# Minibinder variants against a Spirochaetota nucleotidyl transferase domain

The target is a polymerase nucleotidyl transferase domain-containing protein from unclassified Spirochaetota.

Target sequence: MDKSIHQSLKDVFPFLKEKFGVSRIAVFGSTAKGAMMPDSDIDMVIEFEHPLGLEFYDLNRFLRNYLHRRVDILTPEGLKSIRSERIKRSIMESLIYV

Starting binder sequence: MKLEDIDLKKAMVAILRAIQPMPAYDEEEDEDYGYALYEVTIPDKNGEEITLPIRVPSINFIDSKEELEERFKKGIVEGLEKYEEEEQ

Computed backbone of the complex, before any changes:
């Protein structure tokens, strides 16, 4: 996992838990493999204690501003909703929890 | 099932709980690039459930909460249309 992204997520986790009900965070894709390019998006699976609704937009913008990169956020339900079993398995195999 | 049978407010919540970006991870599936794909189970107004294939653009390309809501409603309509085609 990219060390800078890993540390940033650890630092902000208490805030995410308090404000957005985040209970667990994992990364996947290039961030998890340590293959990030300078403009790479950050792929995340985030678990929540409660549904966010439209606050999900606020979370996305907060993380984008905090990490200085676009973020792609999956929930466990979103992961299960992926139609391609090959893509779903690839994501699951690359998950690294923070 | 018809759109009028769907509780749009509950459908929005179900979709937002499942929100994910869905960039194509495979060149053979690039037709979905920039879109999020979902299989979402939504209760109707009588409590019966329907599972729809929901496709919306990535939240990174949406400029407001209002646009997000509009895009999700469009995704529901398209999912219902596809569901009806498969049933008939």

All structures and outcomes described here were predicted by computation, and none was measured.

Variant 1. Ile19Met/Tyr25Met/Asp63Ile was a much poorer predicted binder than the starting design, which remained the running best. Binder Tyr25 had rested on target Phe28, the Asp63 backbone had hydrogen-bonded to target Tyr57, and Ile19 had only grazed the target. The variant could not be placed reliably; losing an aromatic ring or a charge may have been responsible.

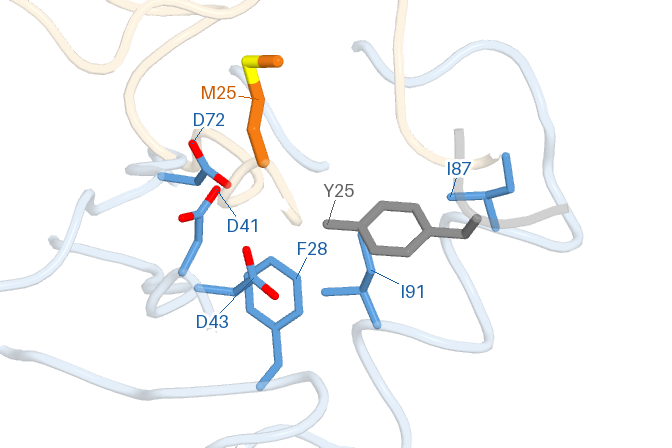
Tyr25Met laid onto the earlier pose near target Phe28, Asp43 and Ile91, with the old side chain gray, the new one orange and target residues blue. These views use one predicted model apiece and draw its polar contacts as dashes; only those that persist from model to model count as bonds in the text.

Variant 2. Asn60Ser left predicted binding about level with the running best and was not kept. In this binder loop, asparagine had packed against target Arg70 and hydrogen-bonded to target Val71 and Asp72, whereas the shorter serine merely brushed Asp72. The pose shifted and binder Glu29 lost its salt bridge to target Arg86, so these polar contacts appeared dispensable.

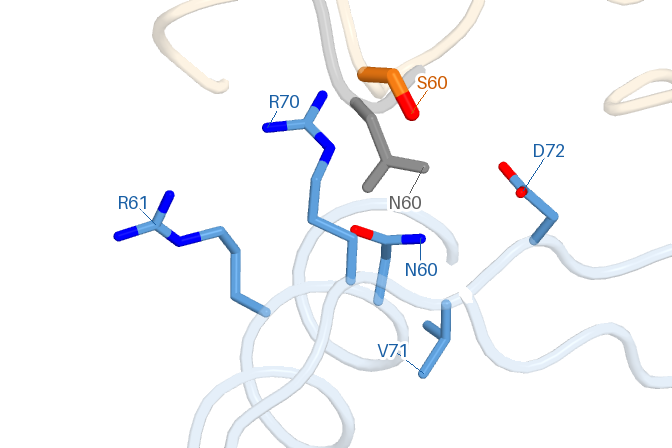
Asn60Ser beside target Arg70, Val71 and Asp72.

Variant 3. Asn60Ser/Lys65Tyr gave a better predicted binder and became the running best. On the binder's second helix, Tyr65 kept lysine's packing against target Leu54 and Tyr57, and replaced the salt bridge to target Asp58 with packing and a hydrogen bond. In a shifted pose, the Ser60 backbone bonded to target Arg64 and Arg70, and binder Gln20 engaged target Leu52, Phe56 and Thr75. Since Asn60Ser alone had been neutral, tyrosine probably drove the gain, at least alongside serine.

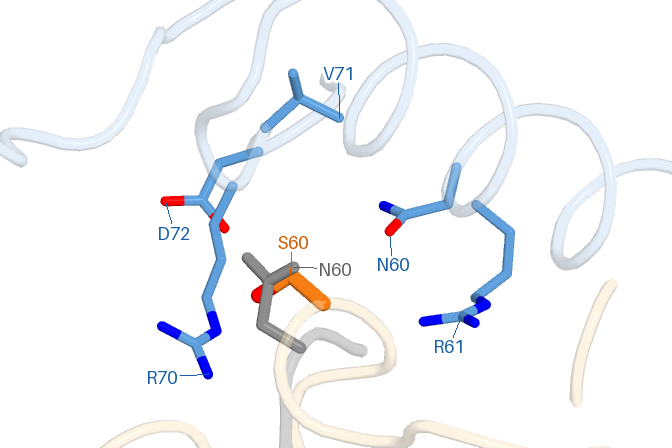
Asn60Ser near target Asn60, Arg61, Arg70 and Asp72.

Variant 4. Lys9Phe made no appreciable difference to predicted binding and was dropped. On the binder's first helix, phenylalanine packed against target Leu54, which lysine had hardly reached. Other binder residues already covered that leucine, perhaps leaving little to gain.

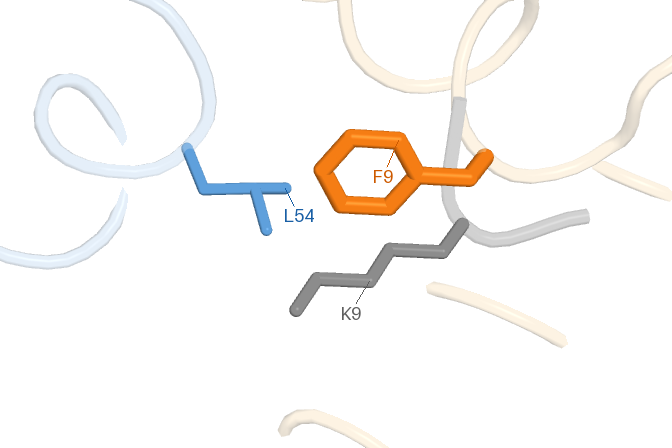
Lys9Phe next to target Leu54.

Variant 5. Glu27Arg/Ser60Tyr was a far poorer predicted binder than the running best. Binder Glu27 had lain against target Ile87, and Ser60 against target Arg70. No dependable pose emerged. The ring may have crowded the loop at position 60, but the charge reversal at 27 could also have mattered.

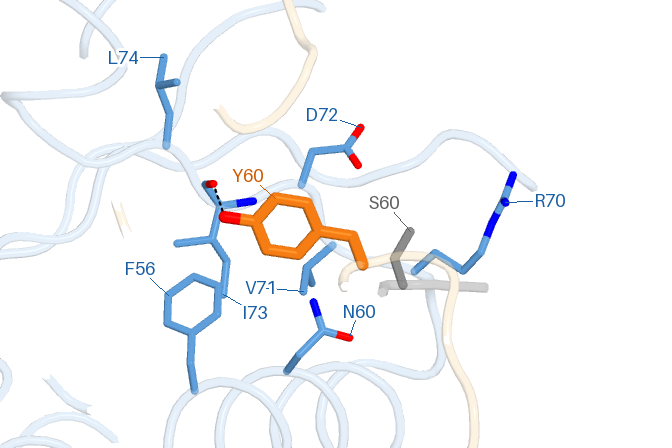
Ser60Tyr among target Phe56, Asn60, Arg70 and Asp72.

Variant 6. With Arg17Lys/Glu27Met, predicted binding was essentially unchanged, and the running best stood. Binder Lys17 settled against target Leu52, which arginine had only skimmed, while Met27 let go of target Ile87. Either both contacts were minor or their effects cancelled.

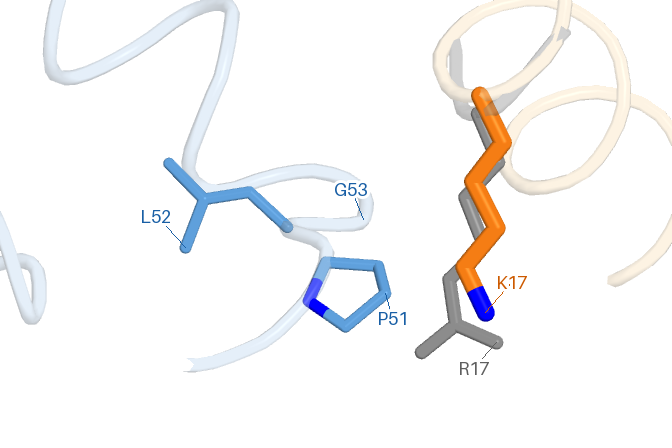
Arg17Lys by target Pro51, Leu52 and Gly53.

Variant 7. Val13Ile/Glu27Tyr/Ser60Leu produced a much poorer predicted binder. Binder Val13 had packed on target Leu54, Glu27 on target Ile87 and Ser60 on target Arg70, but the variant's placement was uncertain. As in variant 5, position 60 became bulkier while position 27 also changed, so crowding remained only a suspicion.

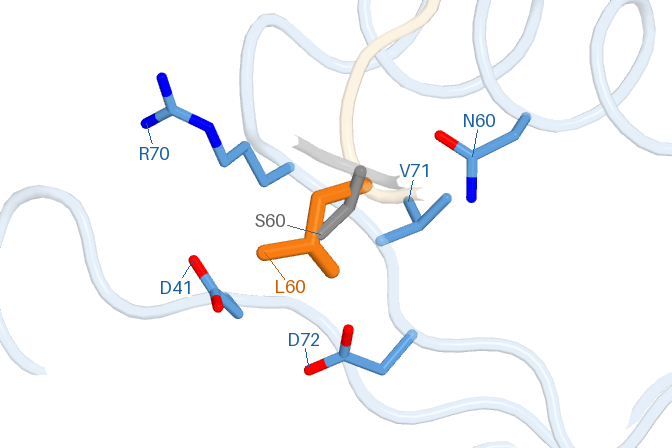
Ser60Leu laid onto the earlier pose near target Asn60, Arg70 and Asp72.

Variant 8. Tyr65Phe was a poorer predicted binder than the running best and had no trustworthy pose. The mutation removed only the hydroxyl, the likely partner of target Asp58. A ring to cover target Leu54 and Tyr57 was apparently not enough without a polar tip for the neighbouring carboxylate.

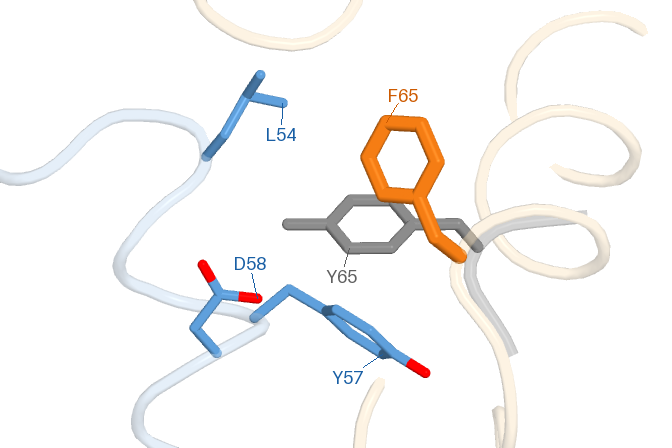
Tyr65Phe facing target Leu54, Tyr57 and Asp58.

Variant 9. Leu16Phe/Pro23Gln also came out as a poorer predicted binder. Binder Leu16 had fitted against target Gly53 and Leu54, and Pro23 against target Leu74. With no reliable pose, the cost of a larger helix residue could not be separated from that of changing the loop.

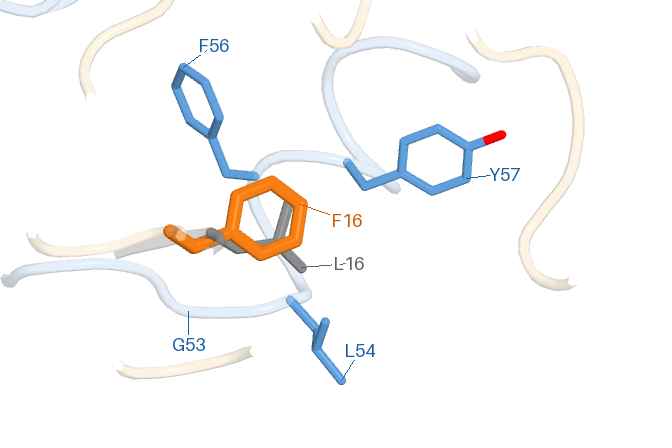
Leu16Phe near target Gly53, Leu54, Phe56 and Tyr57.

Variant 10. Pro21Glu yielded a better predicted binder and was carried forward as the running best. At the end of the binder's first helix, glutamate kept proline's backbone hydrogen bond to target Ser81 but lost the one to target Gly78. The gains lay further along: binder Tyr25 reached target Asp43 and Leu74, and Asp26 formed a salt bridge with target Arg83. Removing proline's constraint may have let the following loop settle.

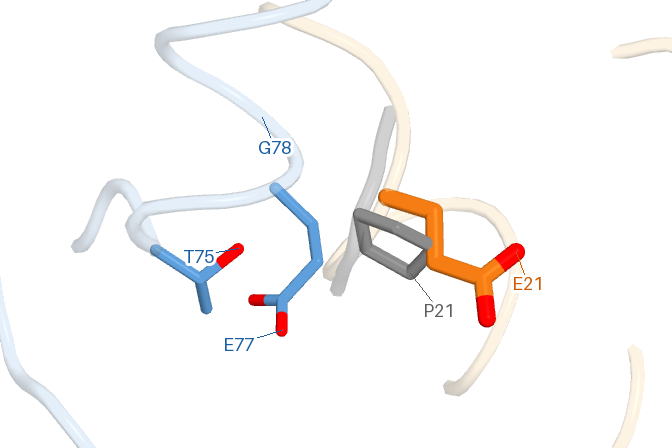
Pro21Glu beside target Thr75, Glu77 and Gly78.

Variant 11. Met22Gln/Pro23Ser/Asp44Leu was a better predicted binder and took over as the running best. Binder Ser23 kept proline's packing on target Ile82, and added packing on target Gly78 and a backbone hydrogen bond to target Ser81. Tyr25 also gained contact with Ile82, although the Glu21 hydrogen bond and the Asp26 salt bridge were lost. Position 22 stayed marginal, and strand position 44 had no lasting target contact before or after. A more flexible loop was a plausible cause, but no mutation was tested alone.

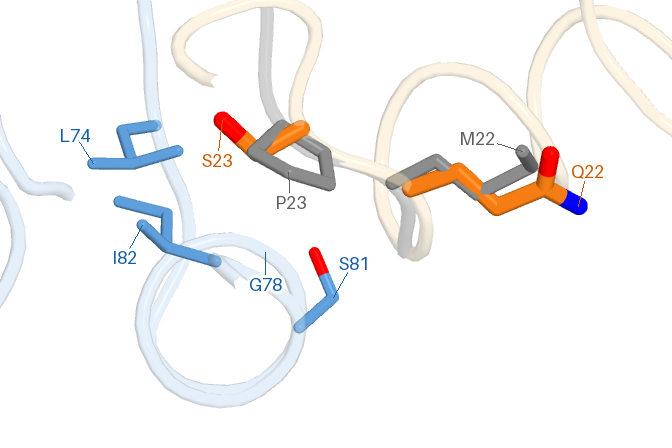
Pro23Ser and Met22Gln near target Leu74, Gly78, Ser81 and Ile82.

Variant 12. Leu16His/Asp26Gln/Ser60Asn proved a far poorer predicted binder, with no credible pose. It put a polar ring where binder Leu16 had met target Gly53 and Leu54, and altered Asp26, which had hydrogen-bonded to the backbone of target Arg83 and Ser84. Asn60 had been tolerated in the starting design, making the other mutations likelier causes.

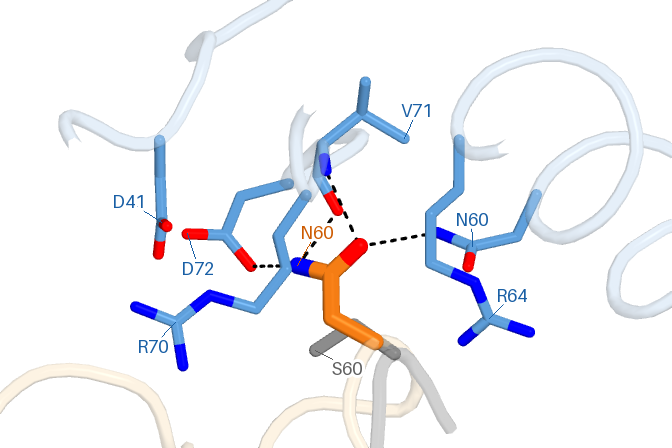
Ser60Asn near target Arg64, Arg70 and Asp72.

Variant 13. Gln20Glu/Phe61Leu/Leu68Ala made a much poorer predicted binder, and its position on the target was unresolved. Binder Gln20 had hydrogen-bonded to the backbone of target Leu52, and a charged glutamate could not donate such a bond. The other mutations shrank side chains that had packed on target Arg70 and Tyr57, respectively, and may have contributed.

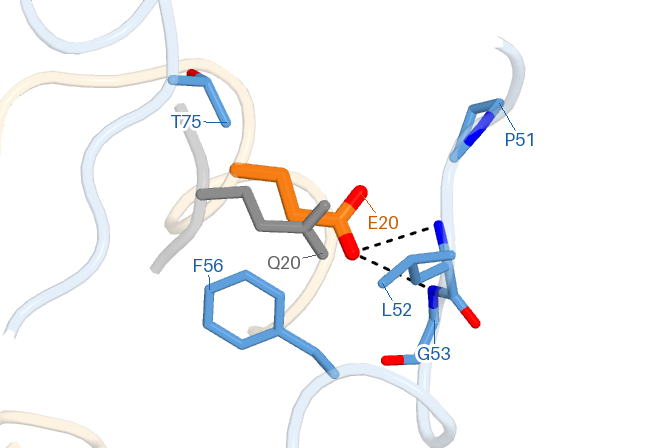
Gln20Glu among target Leu52, Phe56 and Thr75.

Variant 14. Leu68Phe was a poorer predicted binder than the running best. On the second helix, the ring added target Leu54 to leucine's contact with target Tyr57. However, binder Ile62 came away from Tyr57 and Tyr65 lost its hydrogen bond to target Asp58, suggesting that the bulk displaced more useful contacts.

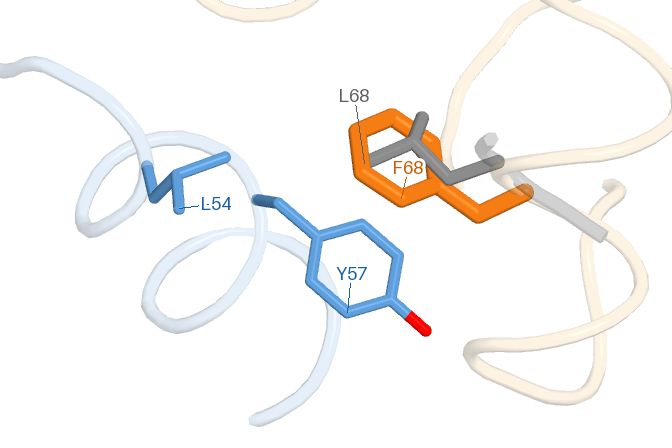
Leu68Phe against target Leu54 and Tyr57.

Variant 15. Glu21Arg/Leu68Met was neither a better nor a poorer predicted binder and was not adopted. Binder Arg21, like glutamate, only skirted target Glu77, Gly78 and Ser81, while Met68 preserved the packing on target Tyr57. Tolerance of reversed charge supported the idea that variant 10 had gained mainly by losing proline.

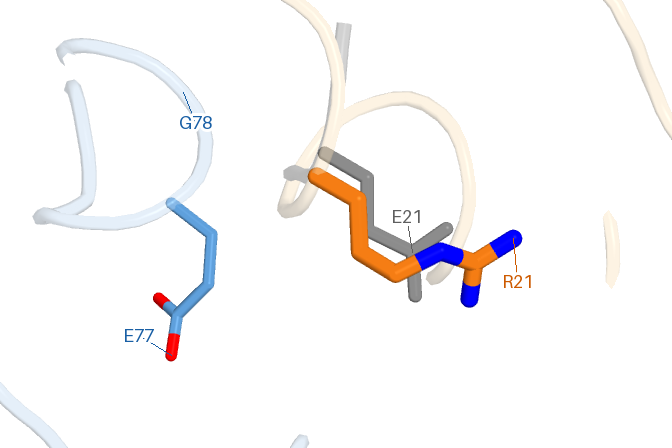
Glu21Arg near target Glu77 and Gly78.

Variant 16. Gln20Met/Tyr25Met/Leu68Ile was a far poorer predicted binder. Binder Met20 packed against target Phe48, Leu52, Phe56 and Thr75 but gave up glutamine's hydrogen bonds to Leu52 and Gly78. Met25 abandoned tyrosine's packing on target Phe28, Leu74, Ile82 and Ile91, and its hydrogen bond to Asp43. Ile68 still met target Tyr57, so the losses at 20 and 25 seemed the likelier explanation.

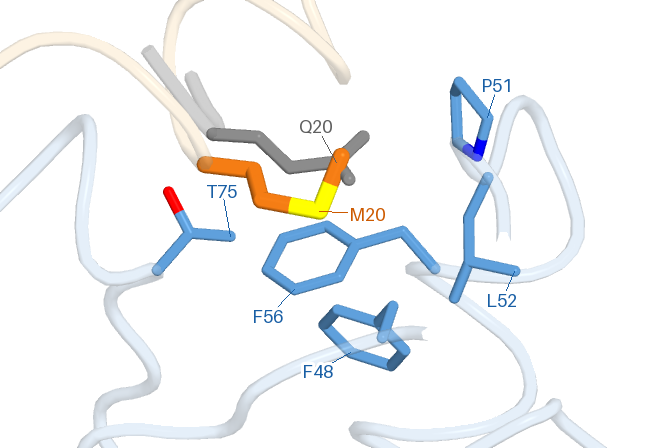
Gln20Met among target Phe48, Leu52, Phe56 and Thr75.

Variant 17. Leu16Tyr/Tyr65Met resulted in a much poorer predicted binder. Binder Tyr16 retained target Gly53 and Leu54 and also reached Tyr57, with which binder Ile62 stopped packing. Met65 held only Tyr57, losing target Leu54 and Asp58. This agreed with variant 8 on the value of Tyr65, though crowding by Tyr16 may have added to the loss.

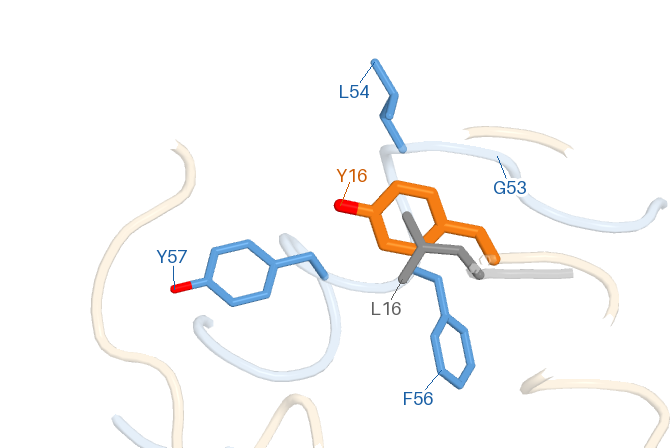
Leu16Tyr beside target Gly53, Leu54, Phe56 and Tyr57.

The overall best was variant 11, carrying Pro21Glu/Met22Gln/Pro23Ser/Asp44Leu/Asn60Ser/Lys65Tyr. It was a far better predicted binder than the starting design, and its interface was modelled with confidence.

Final binder sequence: MKLEDIDLKKAMVAILRAIQEQSAYDEEEDEDYGYALYEVTIPLKNGEEITLPIRVPSISFIDSYEELEERFKKGIVEGLEKYEEEEQ

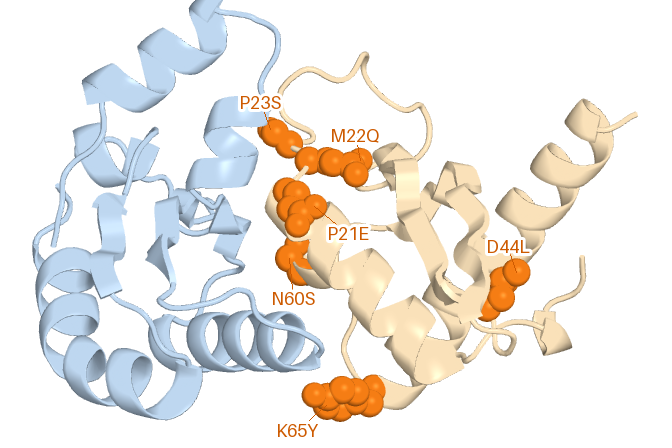
The final complex, with the target pale blue, the binder pale orange and side chains that differ from the start as orange spheres.

The predictions favored hydrophobic packing combined with well-placed polar groups. The clearest case was tyrosine at binder position 65, covering target Leu54 and Tyr57 while bonding to Asp58. Around it, the favored design had leucine at 16 and a medium aliphatic side chain at 68, where phenylalanine was poorer. Binder Ile59, Ile62 and Asp63 completed this side, with the aspartate paired to target Arg61 and Arg64. Position 60 accepted serine or, in the starting design, asparagine; bulkier residues appeared only in much poorer predicted binders.

Elsewhere, the predictions favored keeping binder Gln20 for the backbone of target Leu52, Tyr25 for the hydrophobic patch beside target Asp43, and Asp26 for the backbone of target Arg83 and Ser84, although these were changed only in combination. They favored replacing proline at 21, with either charge tolerated, and more tentatively serine at 23. They argued against stripping polar groups from the interface tyrosines or adding bulk that displaced existing contacts.